The target is an anti-anti-sigma factor from Solirubrobacter.

Target sequence: MSSAPEAASYRAPRFEVKVEDEDGAVLLRLHGELDLVSEPVLAVELAKAQGRPLRIDLSELGFMDSTGLRALLTAMREQTDLKLRGPLRPSVQRLLELTQTNTILPFE

Starting minibinder sequence: MTLKEIFKKYRSRQGDGPPDPFLLVYDAAGLVKRNGIKVTSDEFYDEMSKYLNGYSDEIKERVKESIKEVLNQ

The two are predicted to dock like this:
């Protein structure tokens, strides 16, 4: 009898979105690494949040690539009243500086 | 996903202008690490170098240094 498939079938997510309600707004808390592979997980939650004020907390995000950045820029255009929260981890801050988007994105 | 595929996907997302080499290194190395892809700095640079046509030797050397730093972390 195999003893191990629970460990193999359970793998700690490398990217999670924790969803909360905050005074009528949707709050998405991002954890882990947002990249080419994990971006669809965020896209699902963005689609669910359409039509409500949106807050995205980036403070626990350890890494974000340019795919994730594009998703945030798209959300800024398409979502209701988007605000972003830091403080940013160093690699995420570096991406925003590298792309000069830190002054464009709607941080509160 | 192969290293070649990773670079092609991130490059295509940069659009039609010349590649942004430091952003391409940043993106590709991040996905390489996340997916546990085992590559040396030399192997990474061999693929990256396909995107450096027209760049100066100074930029190419800075790209090599950047690769070593991001893969060593």
């Amino acid at each position: 009898m195999s003893s191990a498939p629970e460990a193999a079938s359970y793998r700690a997510p490398r990217f999670e979105v924790k969803v909360e309600d905050e005074d009528g707004a949707v709050l998405l808390r991002l954890h882990g690494e947002l990249d080419l592979v994990s971006e669809p997980v965020l896209a699902v939650e963005l689609a669910k949040a359409q039509g409500r004020p949106l807050r995205i907390d980036l403070s626990e995000l350890g890494f974000m690539d340019s795919t994730g950045l594009r998703a945030l820029l798209t959300a800024m255009r398409e979502q209701t009243d988007l605000k972003l929260r830091g403080p940013l981890r160093p690699s995420v801050q570096r991406l925003l500086e590298l792309t000069q988007t830190n002054t464009i994105l709607p941080f509160e | 996903m192969t290293l070649k595929e990773i670079f092609k996907k991130y490059r295509s997302r940069q659009g039609d202008g010349p590649p942004d080499p430091f952003l391409l290194v940043y993106d590709a190395a991040g996905l390489v690490k996340r997916n546990g892809i085992k590559v040396t700095s030399d192997e990474f640079y061999d693929e990256m170098s396909k995107y450096l046509n027209g760049y100066s030797d100074e930029i190419k050397e800075r790209v090599k240094e950047s690769i070593k730093e991001v893969l060593n972390q």

All structures and effects on binding described here are computed predictions, not measurements.

## Trial 1: L23R + R34E

Making L23R + R34E in the binder's second helix sharply decreases predicted affinity. In the starting design, L23 rests against target S66 and T99, while R34 forms salt bridges with target E33 and D35. The variant cannot be placed reliably. A glutamate facing two acidic residues probably repels them, but either change could be responsible. The starting design remains the current lead.

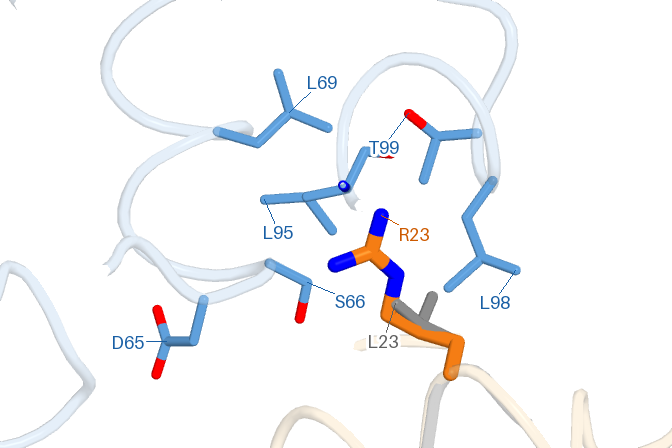
L23R overlaid on the earlier pose, with the old side chain gray, the new one orange and target residues, including S66 and T99, blue. Each close-up shows one of several predicted models, with close polar atoms joined by dashes; the description keeps to bonds found in a majority of the models.

## Trial 2: D27Y

With D27Y, also in helix 2, predicted binding is greatly reduced. Binder D27 hydrogen-bonds to both the backbone and side chain of target S66. The variant has no dependable pose, and a bulky ring probably cannot reproduce that close polar fit.

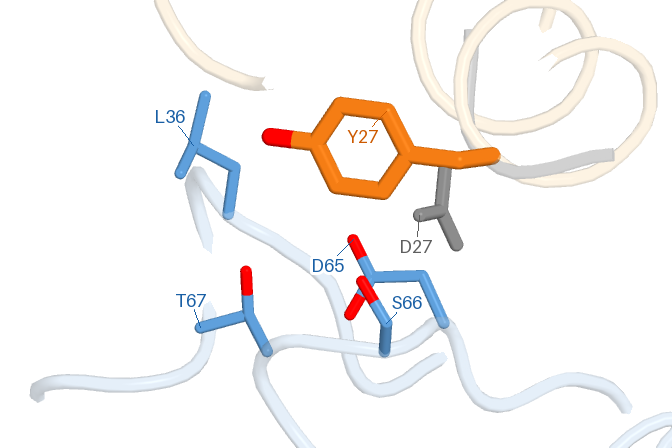
D27Y superimposed on the earlier pose, near target D65, S66 and T67.

## Trial 3: Y10H

Predicted affinity falls steeply with Y10H in helix 1. Binder Y10 lies against target L36 and D65 and hydrogen-bonds to the latter. Histidine is shorter and may fail to span that gap, though the variant's placement is too uncertain to tell.

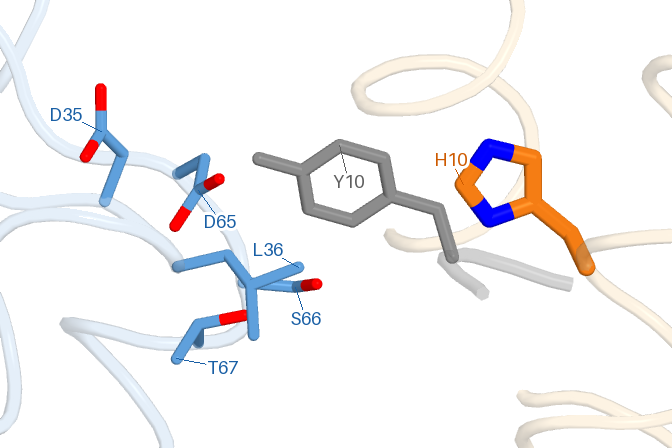
Y10H beside target L36 and D65.

## Trial 4: D27T

The helix 2 change D27T strongly reduces predicted binding. Threonine removes a negative charge close to target D65, which might seem helpful, yet no reliable complex emerges. Its branched side chain may be unable to maintain aspartate's hydrogen bonds to target S66.

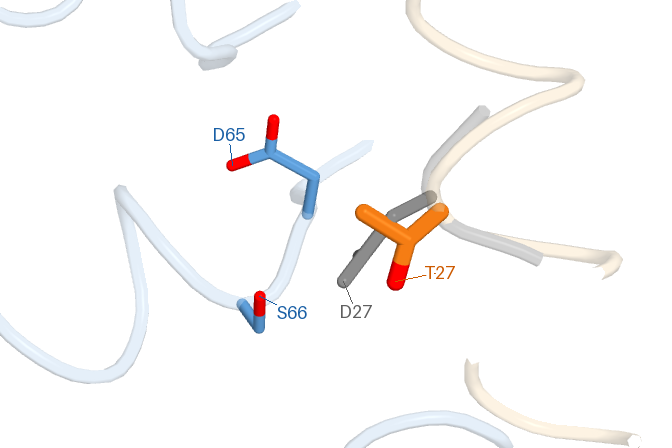
D27T laid onto the earlier pose, with target D65 and S66.

## Trial 5: R34Q

R34Q, in helix 2, decreases predicted affinity. The binder's arginine contacts target R14, bonds to the backbone of E33 and pairs with the charges of E33 and D35. Neutral glutamine cannot form salt bridges and presumably offers little in exchange. Its modelled pose is uncertain.

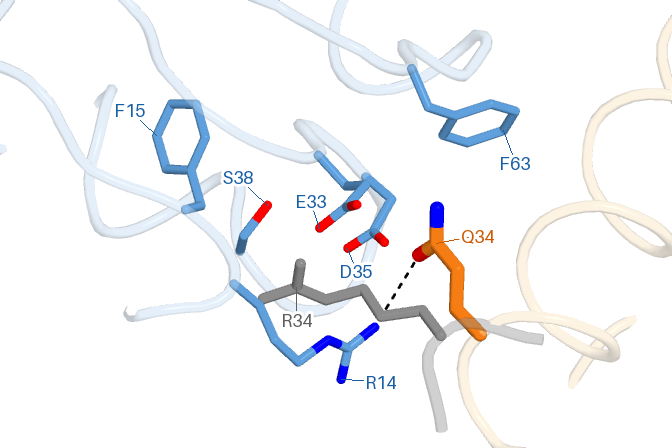
R34Q among target R14, E33, D35 and F63.

## Trial 6: R13Q + N35Q

Combining R13Q + N35Q, in helices 1 and 2, improves predicted binding. Where binder R13 leans on target L36, Q13 hydrogen-bonds to target S66 and T67. Binder residue 35 only grazes the target before and after. The new bonds are the likelier cause, although neither change is tested alone. This variant becomes the current lead.

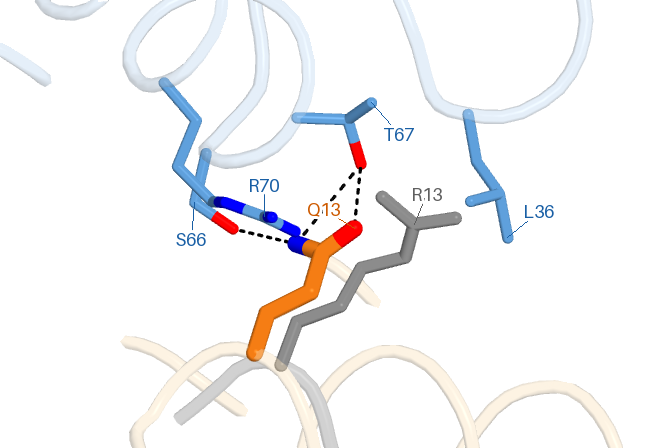
R13Q with target L36, S66, T67 and R70.

## Trial 7: D27E

D27E in helix 2 brings a large decrease in predicted affinity. The charge is conserved, yet the binder no longer docks convincingly. One extra methylene probably pushes the carboxylate out of position for target S66, suggesting that length matters here.

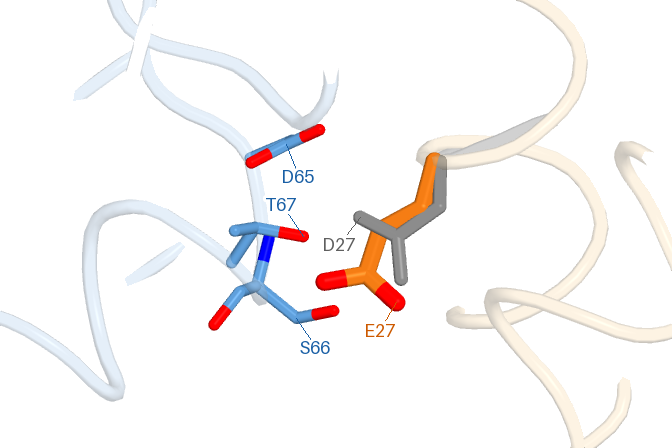
D27E overlaid on the earlier pose, beside target D65, S66 and T67.

## Trial 8: K9W + Q13Y

Predicted binding is reduced by K9W + Q13Y, both in helix 1. Binder W9 touches target L36 just as lysine does. Y13 meets target L36, T67 and R70 and bonds to R70 through its own backbone, while binder Y10 gains contact with T67. However, glutamine's hydrogen bonds to target S66 and T67 disappear, and the added packing may not repay that loss.

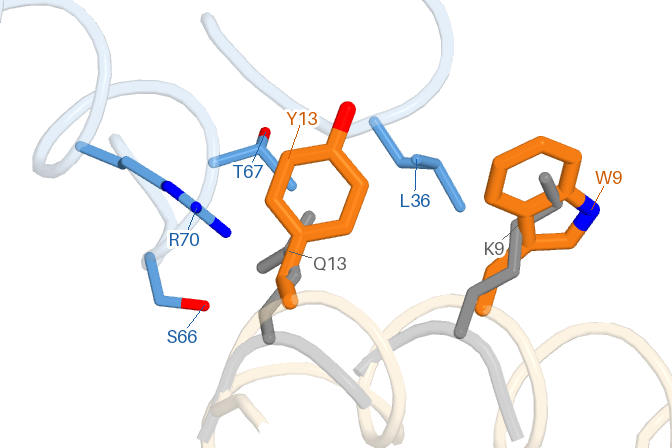
K9W + Q13Y near target L36, T67 and R70.

## Trial 9: Y10N + D27A

With Y10N + D27A, spanning helices 1 and 2, predicted affinity decreases dramatically. These changes remove the binder side chains that hydrogen-bond to target D65 and S66, and no trustworthy pose remains. Asparagine is probably too short to stand in for tyrosine, and alanine's side chain cannot hydrogen-bond at all.

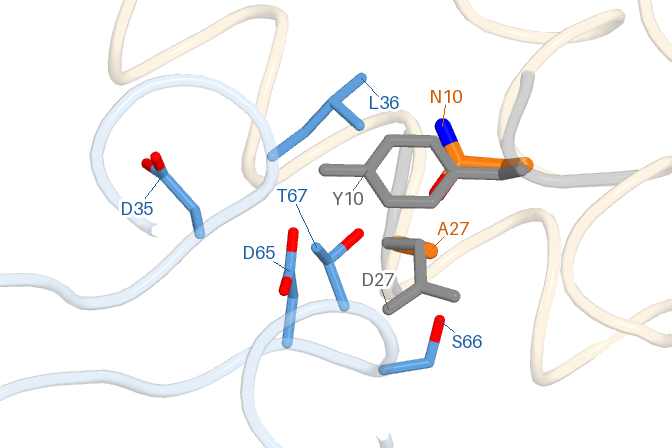
Y10N + D27A placed on the earlier pose, with target L36, D65 and S66.

## Trial 10: L31Y + R34F

Predicted affinity increases with L31Y + R34F in helix 2. Binder L31 touches only target L36 in the current lead, whereas Y31 also covers V37. F34 gives up a salt bridge to target D35, but removes a positive charge near R14 and settles against E33 and F63. Binder Q13 loses its bond to target S66.

The rings plausibly suit these partly hydrophobic loops, though their contributions cannot be separated. Both changes are carried forward.

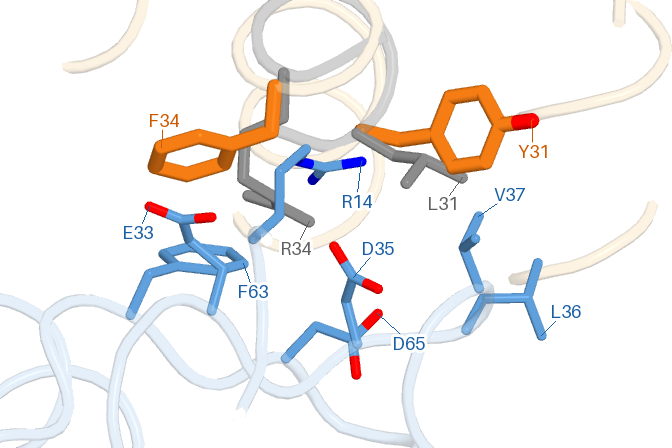
L31Y + R34F with target E33, L36, V37 and F63.

## Trial 11: Y26W

Y26W, in helix 2, improves predicted binding. Tryptophan keeps tyrosine's contacts with target F63, L95 and L98 and its hydrogen bond to the M64 backbone. It loses packing with M64 and a bond to the S91 backbone, but now lies against S91 and R94. Binder Q35 also gains contact with target V37. The larger ring seems to fill this site better, and W26 joins the current lead.

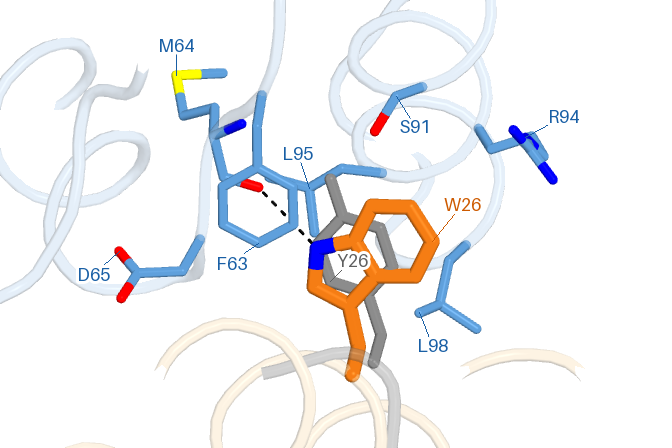
Y26W among target F63, M64, R94, L95 and L98.

## Trial 12: D27N + F34Y

The helix 2 pair D27N + F34Y decreases predicted affinity. Binder N27 retains the hydrogen bonds to target S66 and sheds the charge near D65, while Y34 meets target R14, E33 and F63 as phenylalanine does. The contacts do not explain the decrease.

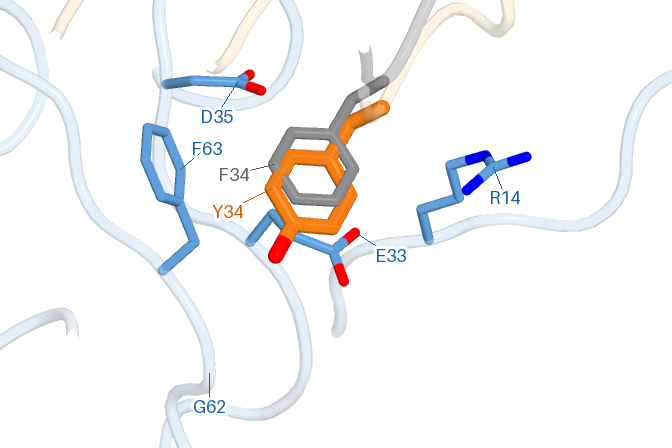
F34Y beside target R14, E33 and F63.

## Trial 13: L23Y

Predicted binding is much reduced by L23Y in helix 2. The binder's leucine touches both target S66 and T99, but tyrosine keeps only T99. A long, flat ring apparently fits this spot less well than a compact aliphatic group.

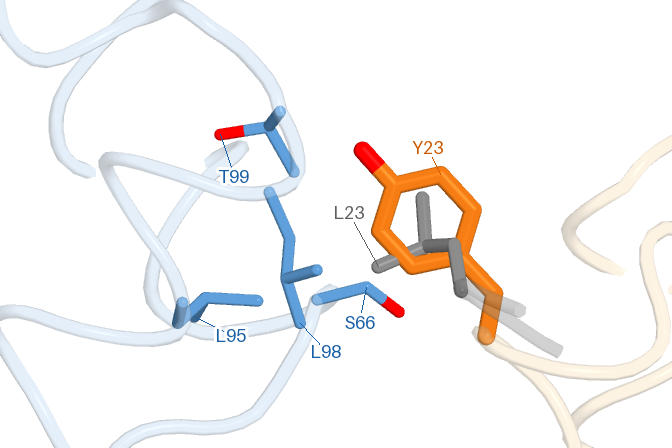
L23Y with target S66, L95, L98 and T99.

## Trial 14: D27Y

Applied this time to the current lead, D27Y again causes a steep decrease in predicted affinity. The aspartate that bonds to target S66 is gone, and the binder has no well-defined placement. Gains elsewhere evidently do not compensate.

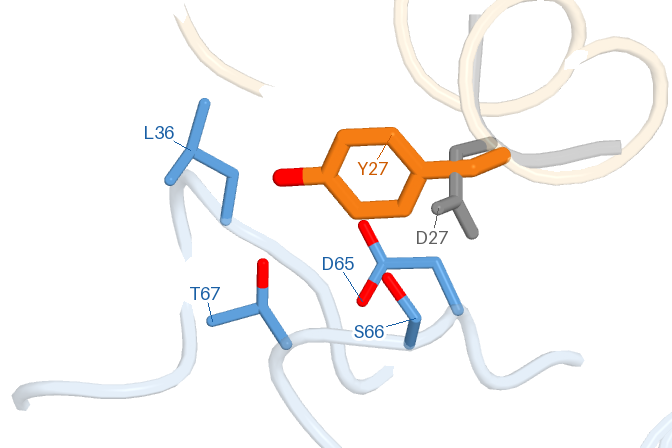
D27Y superimposed on the earlier pose, near target L36, D65 and S66.

## Trial 15: D27Q

D27Q, at the same binder position, severely reduces predicted binding. No credible pose is found. Glutamine, like glutamate, is one carbon longer than aspartate, which supports the inference that bonding to target S66 needs a short side chain.

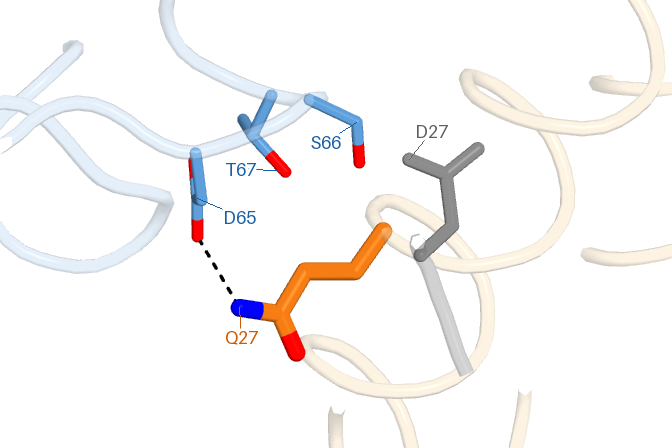
D27Q next to target D65, S66 and T67.

## Trial 16: F34K

When helix 2 carries F34K, predicted affinity decreases. Lysine still contacts target E33 and F63 and even adds a salt bridge to E33. However, its backbone no longer bonds to target R14, and binder Q35 loses contact with target V37. A ring beside F63 may be worth more than an ion pair close to positively charged R14.

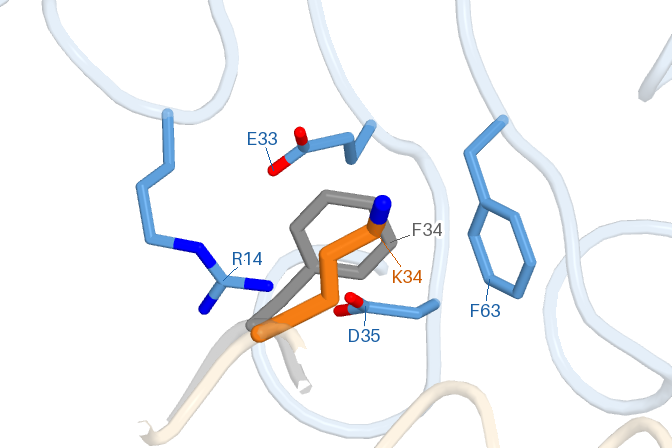
F34K with target R14, E33, D35 and F63.

## Trial 17: Q13M + Y31T

Q13M + Y31T, in helices 1 and 2, greatly reduces predicted binding. Binder M13 touches target T67 and R70 and bonds to R70 through its backbone, but lacks glutamine's hydrogen bond to T67. T31 merely brushes the loop where tyrosine covers target L36 and V37. Elsewhere, binder M1 and Y10 gain interactions with target L36, while binder L23 loses target T99. This suggests a shifted fit, to which either change could contribute.

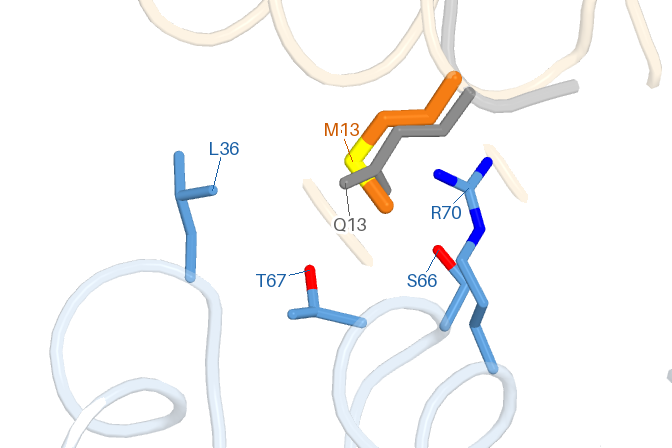
Q13M near target T67 and R70.

## Trial 18: S41E

With S41E in helix 3, predicted affinity increases. Neither serine nor glutamate makes a lasting contact with the target, so the contacts offer no explanation. The change is kept.

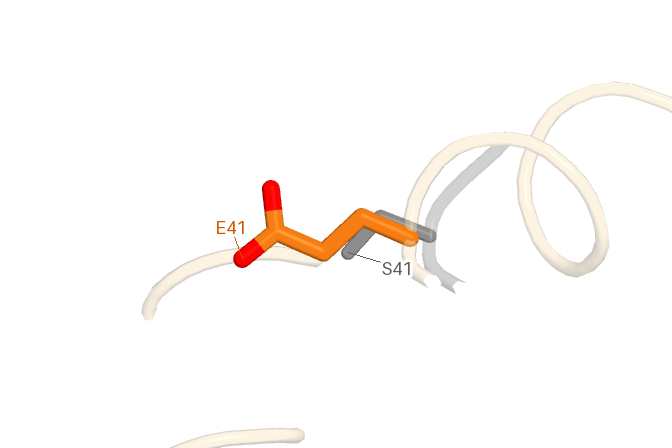
S41E, with no target residue close enough to be drawn.

## What the predictions favor

The best design carries R13Q + Y26W + L31Y + R34F + N35Q + S41E. Its interface is confidently modelled, and its predicted binding is greatly improved over the start.

Final sequence: MTLKEIFKKYRSQQGDGPPDPFLLVWDAAGYVKFQGIKVTEDEFYDEMSKYLNGYSDEIKERVKESIKEVLNQ

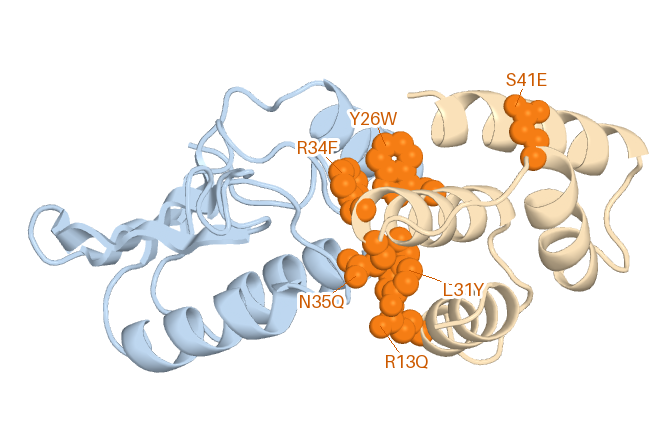
The final complex, with the target pale blue, the binder pale orange and side chains that differ from the start as orange spheres.

The predictions favor a precise polar fit around target D65, S66 and T67. This means tyrosine at binder position 10 to bond with D65, aspartate at 27 to bond with S66, and probably glutamine at 13, which bonds to T67 and R70 in the final model.

Around these bonds, they favor hydrophobic side chains of suitable shape: leucine at binder position 23 against target S66 and T99, tryptophan at 26 against F63, L95 and L98, phenylalanine at 34 against E33 and F63, and probably tyrosine at 31 over L36 and V37. Binder K9 also touches target L36, and binder E69 forms a salt bridge with target R94, though neither is tested alone. Glutamate at 41 is favored for reasons that remain unclear.

The predictions argue most consistently against replacing binder D27, despite its closeness to target D65. They also disfavor shortening Y10, putting tyrosine at 23 and trading the ring at 34 for lysine. On this target, an added contact or salt bridge does not by itself increase predicted affinity.